Side-chain recognition between a minibinder and YfcG

The starting design is a 64-residue, three-helix minibinder set against the GST C-terminal domain of YfcG, a disulfide-bond oxidoreductase from Escherichia coli.

Target sequence: ETRERAATLQWLFWQVGGLGPMLGQNHHFNHAAPQTIPYAIERYQVETQRLYHVLNKRLENSPWLGGENYSIADIACWPWVNAWTRQRIDLAMYPAVKNWHERIRSRPATGQALLKAQLGDERSDS

Starting design: MSAYEFIRELFIKAYEFIVETAKLEKRDKNDLLEVAKLALKNSKKYDDGFKKYLKEILELIKND

Here is the predicted structure of the unmutated complex.
């Protein structure tokens, strides 16, 4: 109906059908597969980098994925980006994504949800 | 552990975060629910492991 609602839905579809599944495969082949398969690791690394580039390009031109307002689209994408170290991504290569990640990380709700979902373990380097 | 089991655990944690954040931010998760339903409806294009993860994600979103 509005441009922001349409964009929000598009990025939700992007997360559900693209970002999540592909990053899940990246995590699997890097951290859980019973053997190292260089072809698979490289294939999903290339796809992960493409997805981060797409995200970075959007965020260069919009403060949030849906537009001017923080939305369910940002919430849906954020936890996947929050695991960037385990995906062998250098977040500094994606400055708009890095800024967006930090803005969301600083929100009180994000910290509370991380604790409840026990997602801190994916970022911990202890 | 199978690829499905590993990916399932990863997705459950991510979607628990998503649902809880939406709740705390007072965002309606109905759009996320409808998007997940559409992904599952088109799941015949996906392997069996991906189909199972979509079904579990859908149930997690429903069971706020």
């Amino acid at each position: 109906e509005t441009r922001e609602r349409a964009a929000t839905l598009q990025w939700l579809f992007w997360q559900v059908g693209g970002l999540g599944p592909m990053l899940g495969q990246n995590h699997h082949f890097n951290h859980a597969a019973p053997q190292t398969i260089p072809y698979a690791i490289e294939r999903y690394q290339v796809e992960t980098q493409r997805l981060y580039h797409v995200l970075n390009k959007r965020l260069e031109n919009s403060p949030w994925l849906g537009g001017e307002n923080y939305s369910i689209a940002d919430i849906a994408c954020w936890p996947w980006v929050n695991a960037w170290t385990r995906q062998r991504i250098d977040l500094a290569m994606y400055p708009a994504v890095k800024n967006w990640h930090e803005r969301i990380r600083s929100r009180p709700a994000t910290g509370q949800a991380l604790l409840k979902a026990q997602l801190g373990d994916e970022r911990s380097d202890s | 552990m199978s690829a499905y089991e590993f990916i399932r655990e990863l997705f459950i944690k991510a979607y628990e975060f998503i649902v809880e954040t939406a709740k705390l931010e007072k965002r309606d998760k109905n759009d996320l629910l409808e998007v997940a339903k559409l992904a599952l409806k088109n799941s015949k294009k996906y392997d069996d492991g991906f189909k199972k993860y979509l079904k579990e994600i859908l149930e997690l979103i429903k069971n706020d």

All structures and outcomes here are computed predictions, and none comes from an assay.

Helix 1 of the binder supplies most of the interface. Near its beginning, Ala3, Phe6 and Ile7 lie along the target helix that carries Gly24, Gln25 and His28. In its middle, Leu10, Phe11 and Ala14 gather around target Trp80, while Phe17 and Ile18 cover a largely nonpolar surface around target Pro79. Toward its end, Glu20 and Glu25 form salt bridges with target Lys116 and Arg107, respectively. Binder helix 2 places Asp31 against target Arg5 and Val35 against target Leu12, Phe13 and Val16, and helix 3 rests Phe50 on target Pro21.

Each mutant of the binder is compared with the parent sequence, meaning the best design so far.

1. Ala14Lys and Arg27Ile are made together. Ala14, in helix 1, touches target Trp80. Arg27, in the following loop, hydrogen-bonds to the backbone of target Tyr70 and lies against target Ile75, close to the like charge of Arg107. The predicted effect on binding is favorable, and both substitutions enter the parent sequence. Lys14 keeps target Trp80, reaches Pro79 and Leu119, and hydrogen-bonds to the Pro79 backbone. Ile27 fits against target Tyr70, Ser71, Ile72 and Ile75. Relief of charge repulsion and broader packing are both plausible causes, but this mutant alone cannot separate the two substitutions.

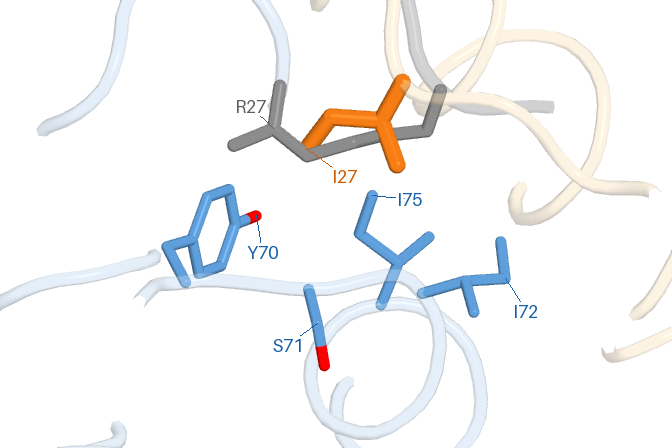
Arg27Ile beside target Tyr70, Ser71, Ile72 and Ile75, with the old side chain in gray, the new one in orange and target residues in blue. Throughout, dashed lines are the polar contacts of just the one model drawn; a bond that most other predictions lack is treated as absent in the text.

2. Leu24Ile changes a residue late in helix 1 that touches target Ala109, Gln112 and Ala113. For the binder in complex with YfcG, the change is predicted to be affinity-neutral, and the parent sequence stands. Ile24 keeps target Ala109 and Gln112 but leaves Ala113, which suggests that this last contact contributes little.

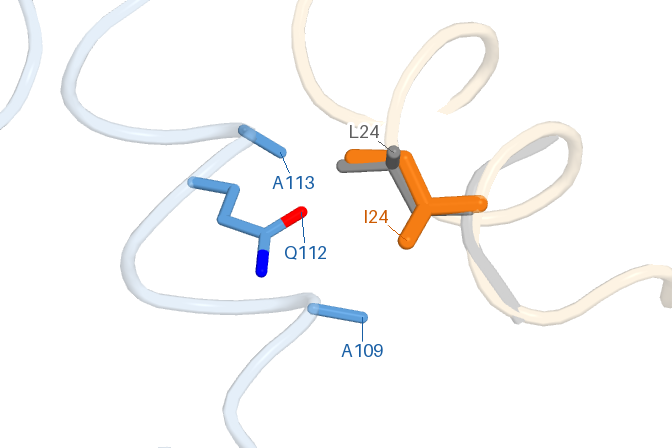
Leu24Ile with target Ala109, Gln112 and Ala113.

3. Tyr15Phe removes the hydroxyl from a helix 1 residue that hydrogen-bonds to target Gln15. The prediction reads as a loss in affinity, so Tyr15 stays. Phe15 finds no steady contact with the target. The hydroxyl appears to be what ties this side chain to the interface, a role the ring alone cannot fill.

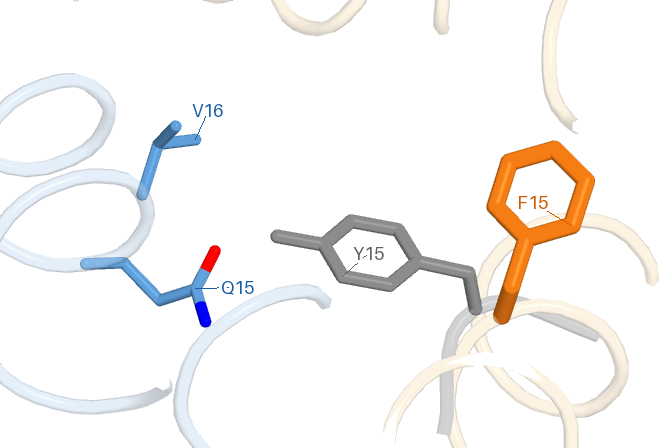
Tyr15Phe with target Gln15 and Val16.

4. Leu32Ile alters a helix 2 residue lying against target Leu12 and Ile72. The computed effect on binding is unfavorable, and Leu32 is retained. Ile32 has the same partners, so its contacts do not explain the result. Branching at the beta carbon, next to the backbone, may suit this helical position less well.

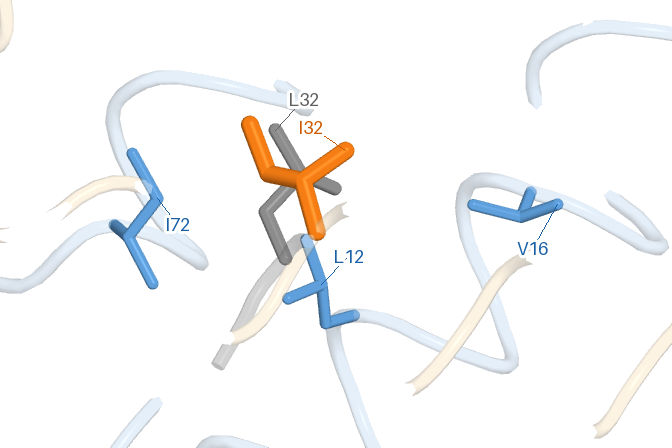
Leu32Ile among target Leu12, Val16 and Ile72.

5. Ile18Val shortens a helix 1 side chain that meets target Ile75, Ala76 and Pro79. In the modelled complex this is an affinity-reducing change, and it is not kept. Val18 still touches target Ile75 and Ala76 but falls short of Pro79. Since both side chains are nonpolar and beta-branched, the likely cost is poorer filling of the site.

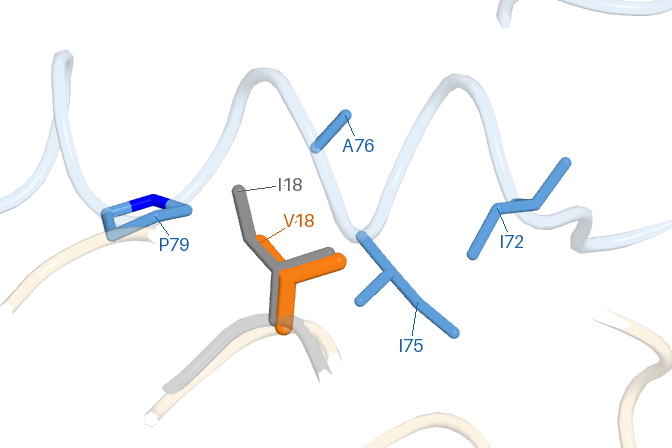
Ile18Val with target Ile72, Ile75, Ala76 and Pro79.

6. Thr21Val is combined with Leu24Ile in helix 1. Thr21 touches target Ile75, and Leu24 spans target Ala109, Gln112 and Ala113. The prediction is probably a loss in affinity, and neither substitution is adopted. Val21 stays on target Ile75, while Ile24 again gives up target Ala113. Because Leu24Ile alone is neutral, suspicion falls on the loss of the threonine hydroxyl, although the contacts show no role for it.

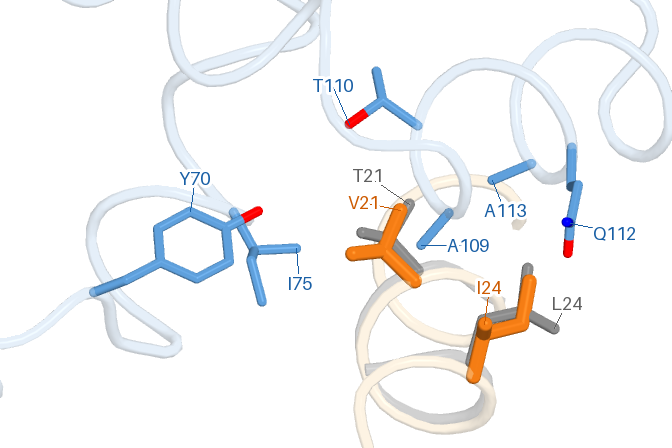
Thr21Val and Leu24Ile with target Tyr70, Ile75, Ala109, Gln112 and Ala113.

7. Leu24Thr puts a smaller, polar residue where leucine meets target Ala109, Gln112 and Ala113. No appreciable effect on binding is predicted, and the parent sequence is unchanged. Thr24 touches only target Ala109, so the wider nonpolar reach of leucine seems dispensable.

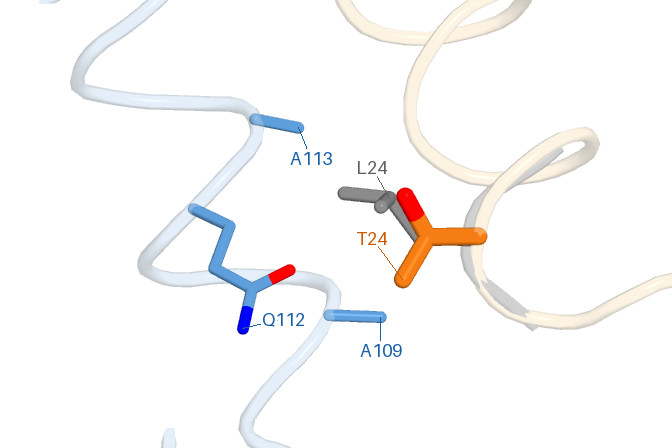
Leu24Thr beside target Ala109, Gln112 and Ala113.

8. Lys14Ala restores the original alanine in place of a lysine that touches target Pro79, Trp80 and Leu119 and hydrogen-bonds to the Pro79 backbone. The reversion is computed to be affinity-neutral, and Lys14 remains in the parent sequence. Ala14 keeps target Pro79 and Trp80 but lacks the hydrogen bond and the Leu119 contact. This mutant differs from the starting design only by Arg27Ile, which is therefore the likely source of the gain in mutant 1.

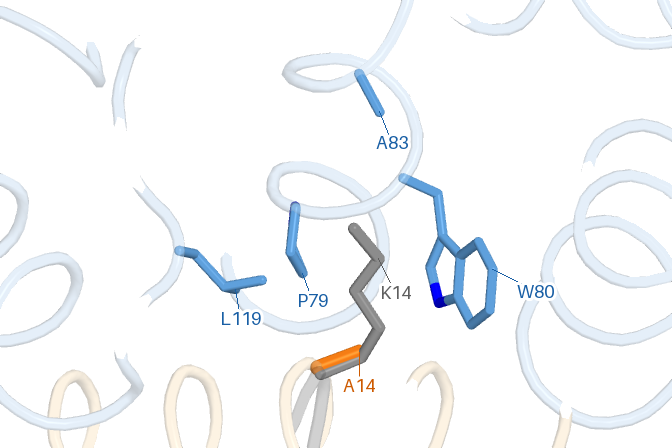
Lys14Ala with target Pro79, Trp80, Ala83 and Leu119.

9. Ala3Thr enlarges a residue at the start of helix 1 that only grazes target Gln25. The expected result is no real difference in affinity, and Ala3 stays. Thr3 hydrogen-bonds to target Gln25 and meets His28 and Phe29 on the same target helix. These additions bring no evident benefit, perhaps because a hydrogen bond at the edge of an interface merely replaces one to water.

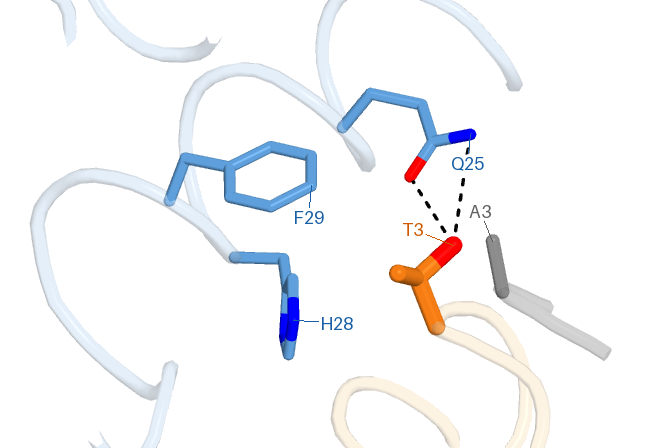
Ala3Thr with target Gln25, His28 and Phe29.

10. Leu24Asn introduces an amide where leucine lies across target Ala109, Gln112 and Ala113. The modelled effect on binding is negligible, and Leu24 is retained. Asn24 rests on target Ala109 and hydrogen-bonds to its backbone. With isoleucine, threonine and asparagine all matching leucine, this position appears to ask little of its side chain.

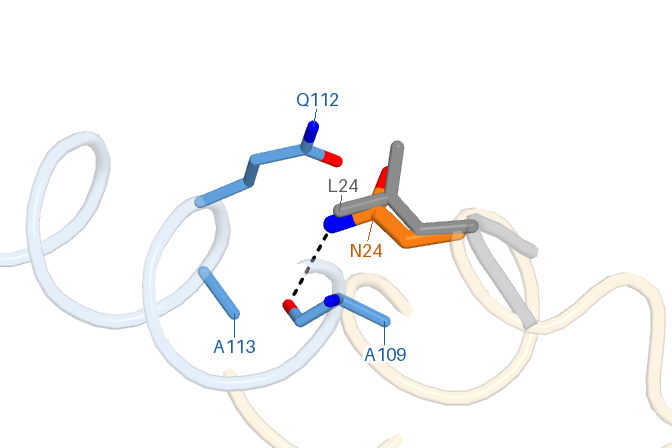
Leu24Asn near target Ala109, Gln112 and Ala113.

11. Lys13Glu and Lys14Thr replace adjacent positive charges in helix 1. Lys13 touches target Leu119, while Lys14 meets target Pro79, Trp80 and Leu119 and bonds to the Pro79 backbone. In the predicted complex the pair is affinity-neutral, and both lysines stay. Glu13 only brushes target Ala117 and Leu119, and Thr14 keeps target Pro79 and Trp80. Tolerance of so large a shift in charge suggests that neither lysine supplies an important attraction.

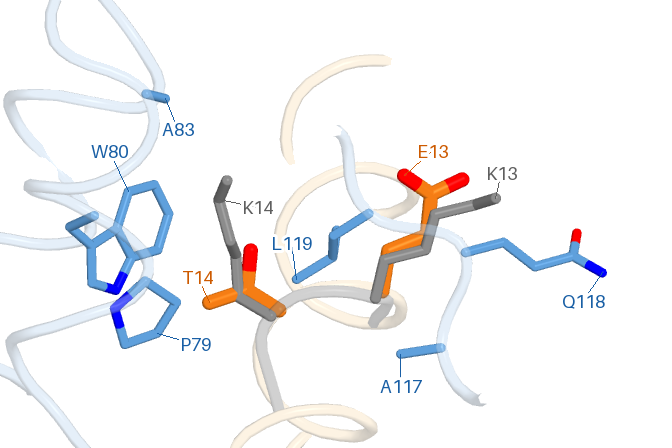
Lys13Glu and Lys14Thr with target Pro79, Trp80, Ala117 and Leu119.

12. Ala3Tyr is paired with Asp31Gln. Ala3 is in marginal contact with target Gln25, and Asp31, in helix 2, forms a salt bridge with target Arg5 and touches target Leu9. The prediction indicates no real difference in affinity, and neither is carried forward. Despite its size, Tyr3 only skims target Gln25 and His28. Gln31 hydrogen-bonds to the backbone of target Arg5 and lies against Arg5 and Thr8, which may compensate for the missing salt bridge.

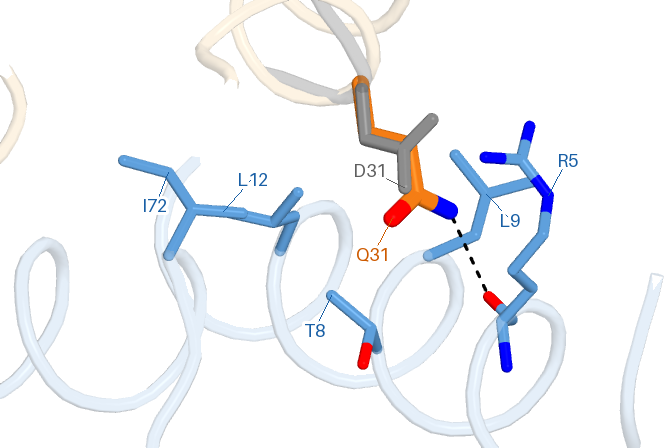
Asp31Gln with target Arg5, Thr8, Leu9 and Leu12.

13. Glu25Arg is made with Phe50Tyr. Glu25, at the end of helix 1, pairs with target Arg107 and touches target Tyr70 and Ala109, while Phe50, in helix 3, rests on target Pro21. The predicted effect on binding is strongly unfavorable, and both are discarded. The binder can no longer be placed reliably on the target, so no new contacts can be described. Turning a salt bridge into a repulsion is a plausible cause, but the added hydroxyl at binder position 50 may contribute.

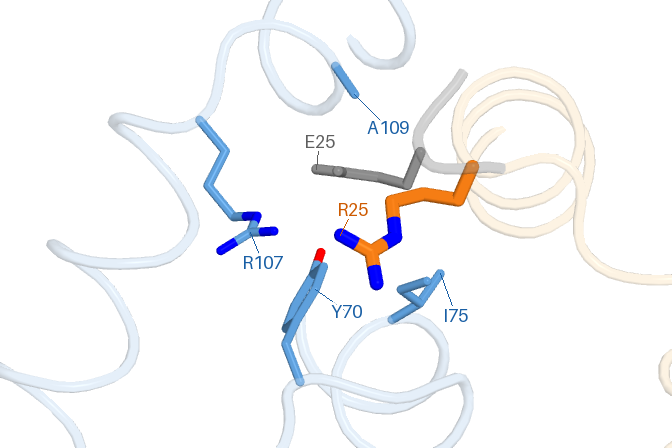
Glu25Arg with target Tyr70, Ile75, Arg107 and Ala109.

14. Ile18Thr brings a hydroxyl to the site where isoleucine meets target Ile75, Ala76 and Pro79. This is computed to be an affinity-reducing change, and Ile18 stays. Like valine, Thr18 keeps target Ile75 and Ala76 but loses Pro79. The two replacements differ in polarity and share a smaller size, so lost volume is the simplest common explanation.

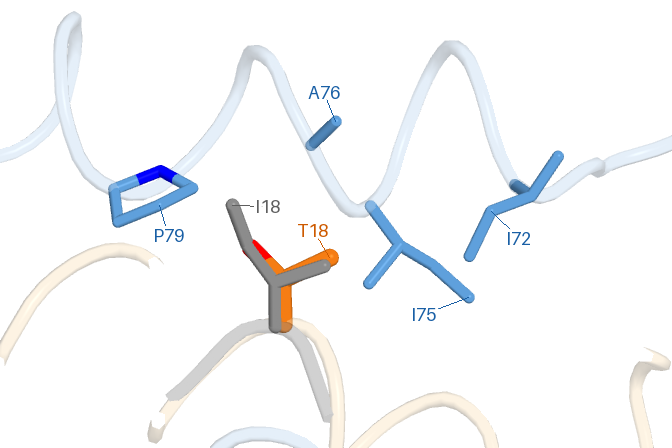
Ile18Thr among target Ile72, Ile75, Ala76 and Pro79.

15. Ile7Thr in helix 1 accompanies Leu38Tyr in helix 2. Ile7 touches target Gly24 and His28, and Leu38 touches target Phe13. The prediction reads as a slight gain in affinity, and both join the parent sequence. Thr7 makes only glancing contact with target Gly24, while Tyr38 stays against target Phe13. Pairing two aromatic rings may help, but the contacts give no clear explanation, and neither substitution can be credited alone.

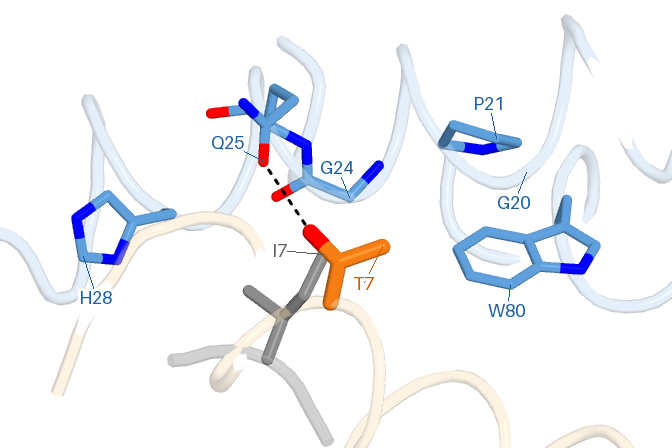
Ile7Thr with target Pro21, Gly24, Gln25 and His28.

16. Phe6Leu and Ile27Trp are made together. Phe6, early in helix 1, touches target His28, and the loop residue Ile27 fits against target Tyr70, Ser71, Ile72 and Ile75. The modelled effect on binding is strongly unfavorable, and neither is kept. Leu6 still meets target His28, whereas Trp27 holds target Ser71 and Ile72 but loses Tyr70 and Ile75. Elsewhere, binder Tyr38 and Tyr53 come away from target Phe13 and Pro21. The indole may be too bulky for its site and shift the binder, though removing the ring at binder position 6 could also matter.

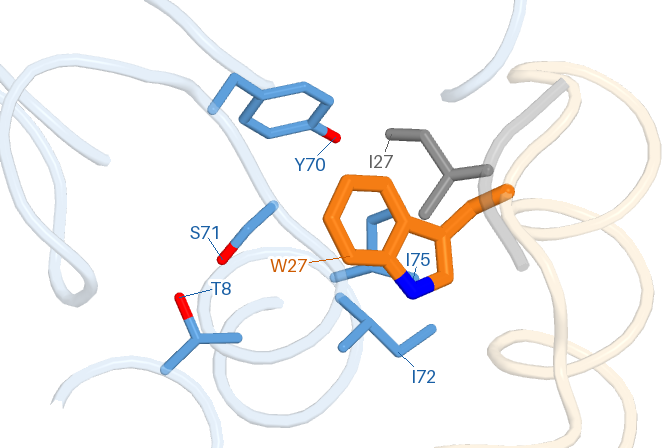
Ile27Trp with target Thr8, Tyr70, Ser71, Ile72 and Ile75.

17. Thr7Ile is combined with Ala39Leu. Thr7 grazes target Gly24, and Ala39, in helix 2, only just reaches target Phe13 and Val16. For the complex, the pair is predicted to be affinity-neutral, and the parent sequence stands. Ile7 regains target His28, and Leu39 settles against target Phe13 and Val16. Either the added nonpolar contact is worth little, or the two substitutions offset each other.

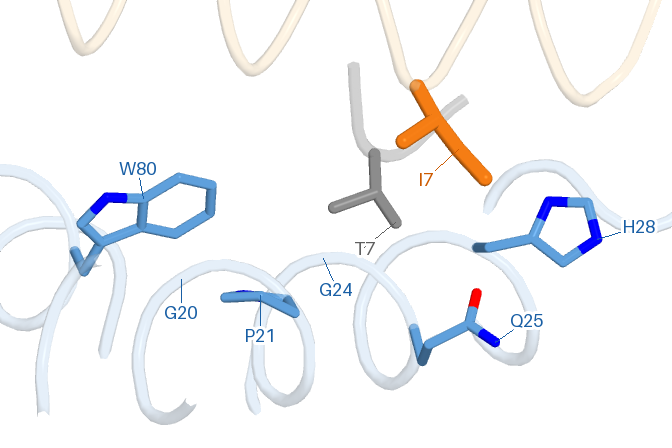
Thr7Ile beside target Pro21, Gly24, Gln25 and His28.

18. Phe6Tyr adds a hydroxyl to the helix 1 ring that touches target His28. The expected result is a gain in affinity, and Tyr6 is adopted. The new ring lies against target His27, His28 and Ala32, and binder Ala3 gains a backbone hydrogen bond to target Gln25. The start of the helix may be better seated, but the contacts explain this only partly: the hydroxyl has no evident hydrogen-bond partner, and Phe6 reaches the same residues in several mutants that bring no gain.

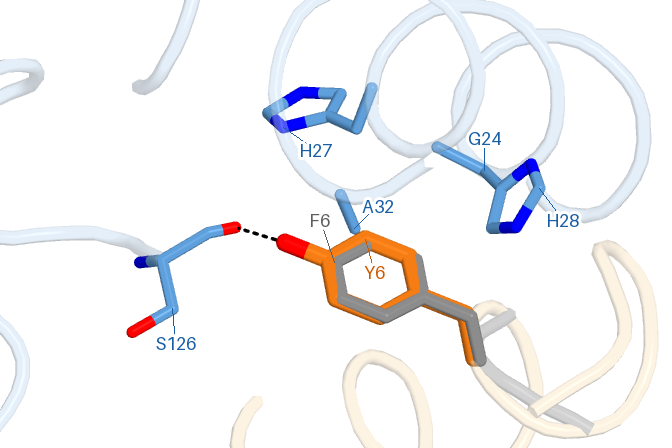
Phe6Tyr with target Gly24, His27, His28, Ala32 and Ser126.

Mutant 18 is the best design overall. It carries Phe6Tyr, Ile7Thr, Ala14Lys, Arg27Ile and Leu38Tyr, its interface is modelled with confidence, and it is predicted to bind far better than the starting design.

Final design: MSAYEYTRELFIKKYEFIVETAKLEKIDKNDLLEVAKYALKNSKKYDDGFKKYLKEILELIKND

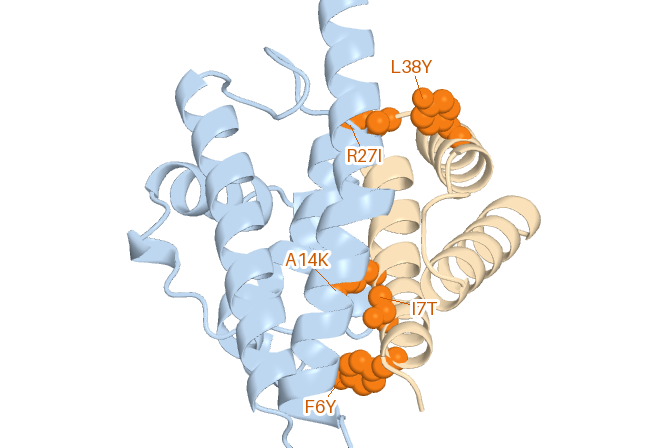
The whole final complex, with the target in pale blue, the binder in pale orange and the side chains that differ from the start as orange spheres.

The predictions favor a binder that lays a nonpolar helical face across target Ile75, Ala76, Pro79 and Trp80. Binder Leu10, Phe11 and Phe17 belong to this face, and Val35 covers the patch around target Phe13, although none of these is varied. Binder position 18 favors isoleucine over smaller residues, probably for its overall volume, since the best design also lacks its contact with target Pro79. In the loop, binder position 27 favors a medium-sized nonpolar residue, isoleucine, over an arginine close to target Arg107. Position 32 of the binder prefers leucine to isoleucine.

Around this core, the predictions favor tyrosine over phenylalanine at binder positions 6 and 15, even though the Tyr15 hydrogen bond is not seen in the final complex. They also support keeping binder Glu25 opposite target Arg107, Phe50 on target Pro21 and probably Thr21 on target Ile75, with a slight advantage for binder Thr7 and Tyr38 as a pair. Binder positions 3, 13, 14, 24 and 31 tolerate the replacements tried, and new hydrogen bonds there bring no evident gain. The changes to avoid most, each seen only within its pair, are charge reversal at binder position 25 with tyrosine at 50, and a bulky tryptophan at 27 with loss of the aromatic ring at 6.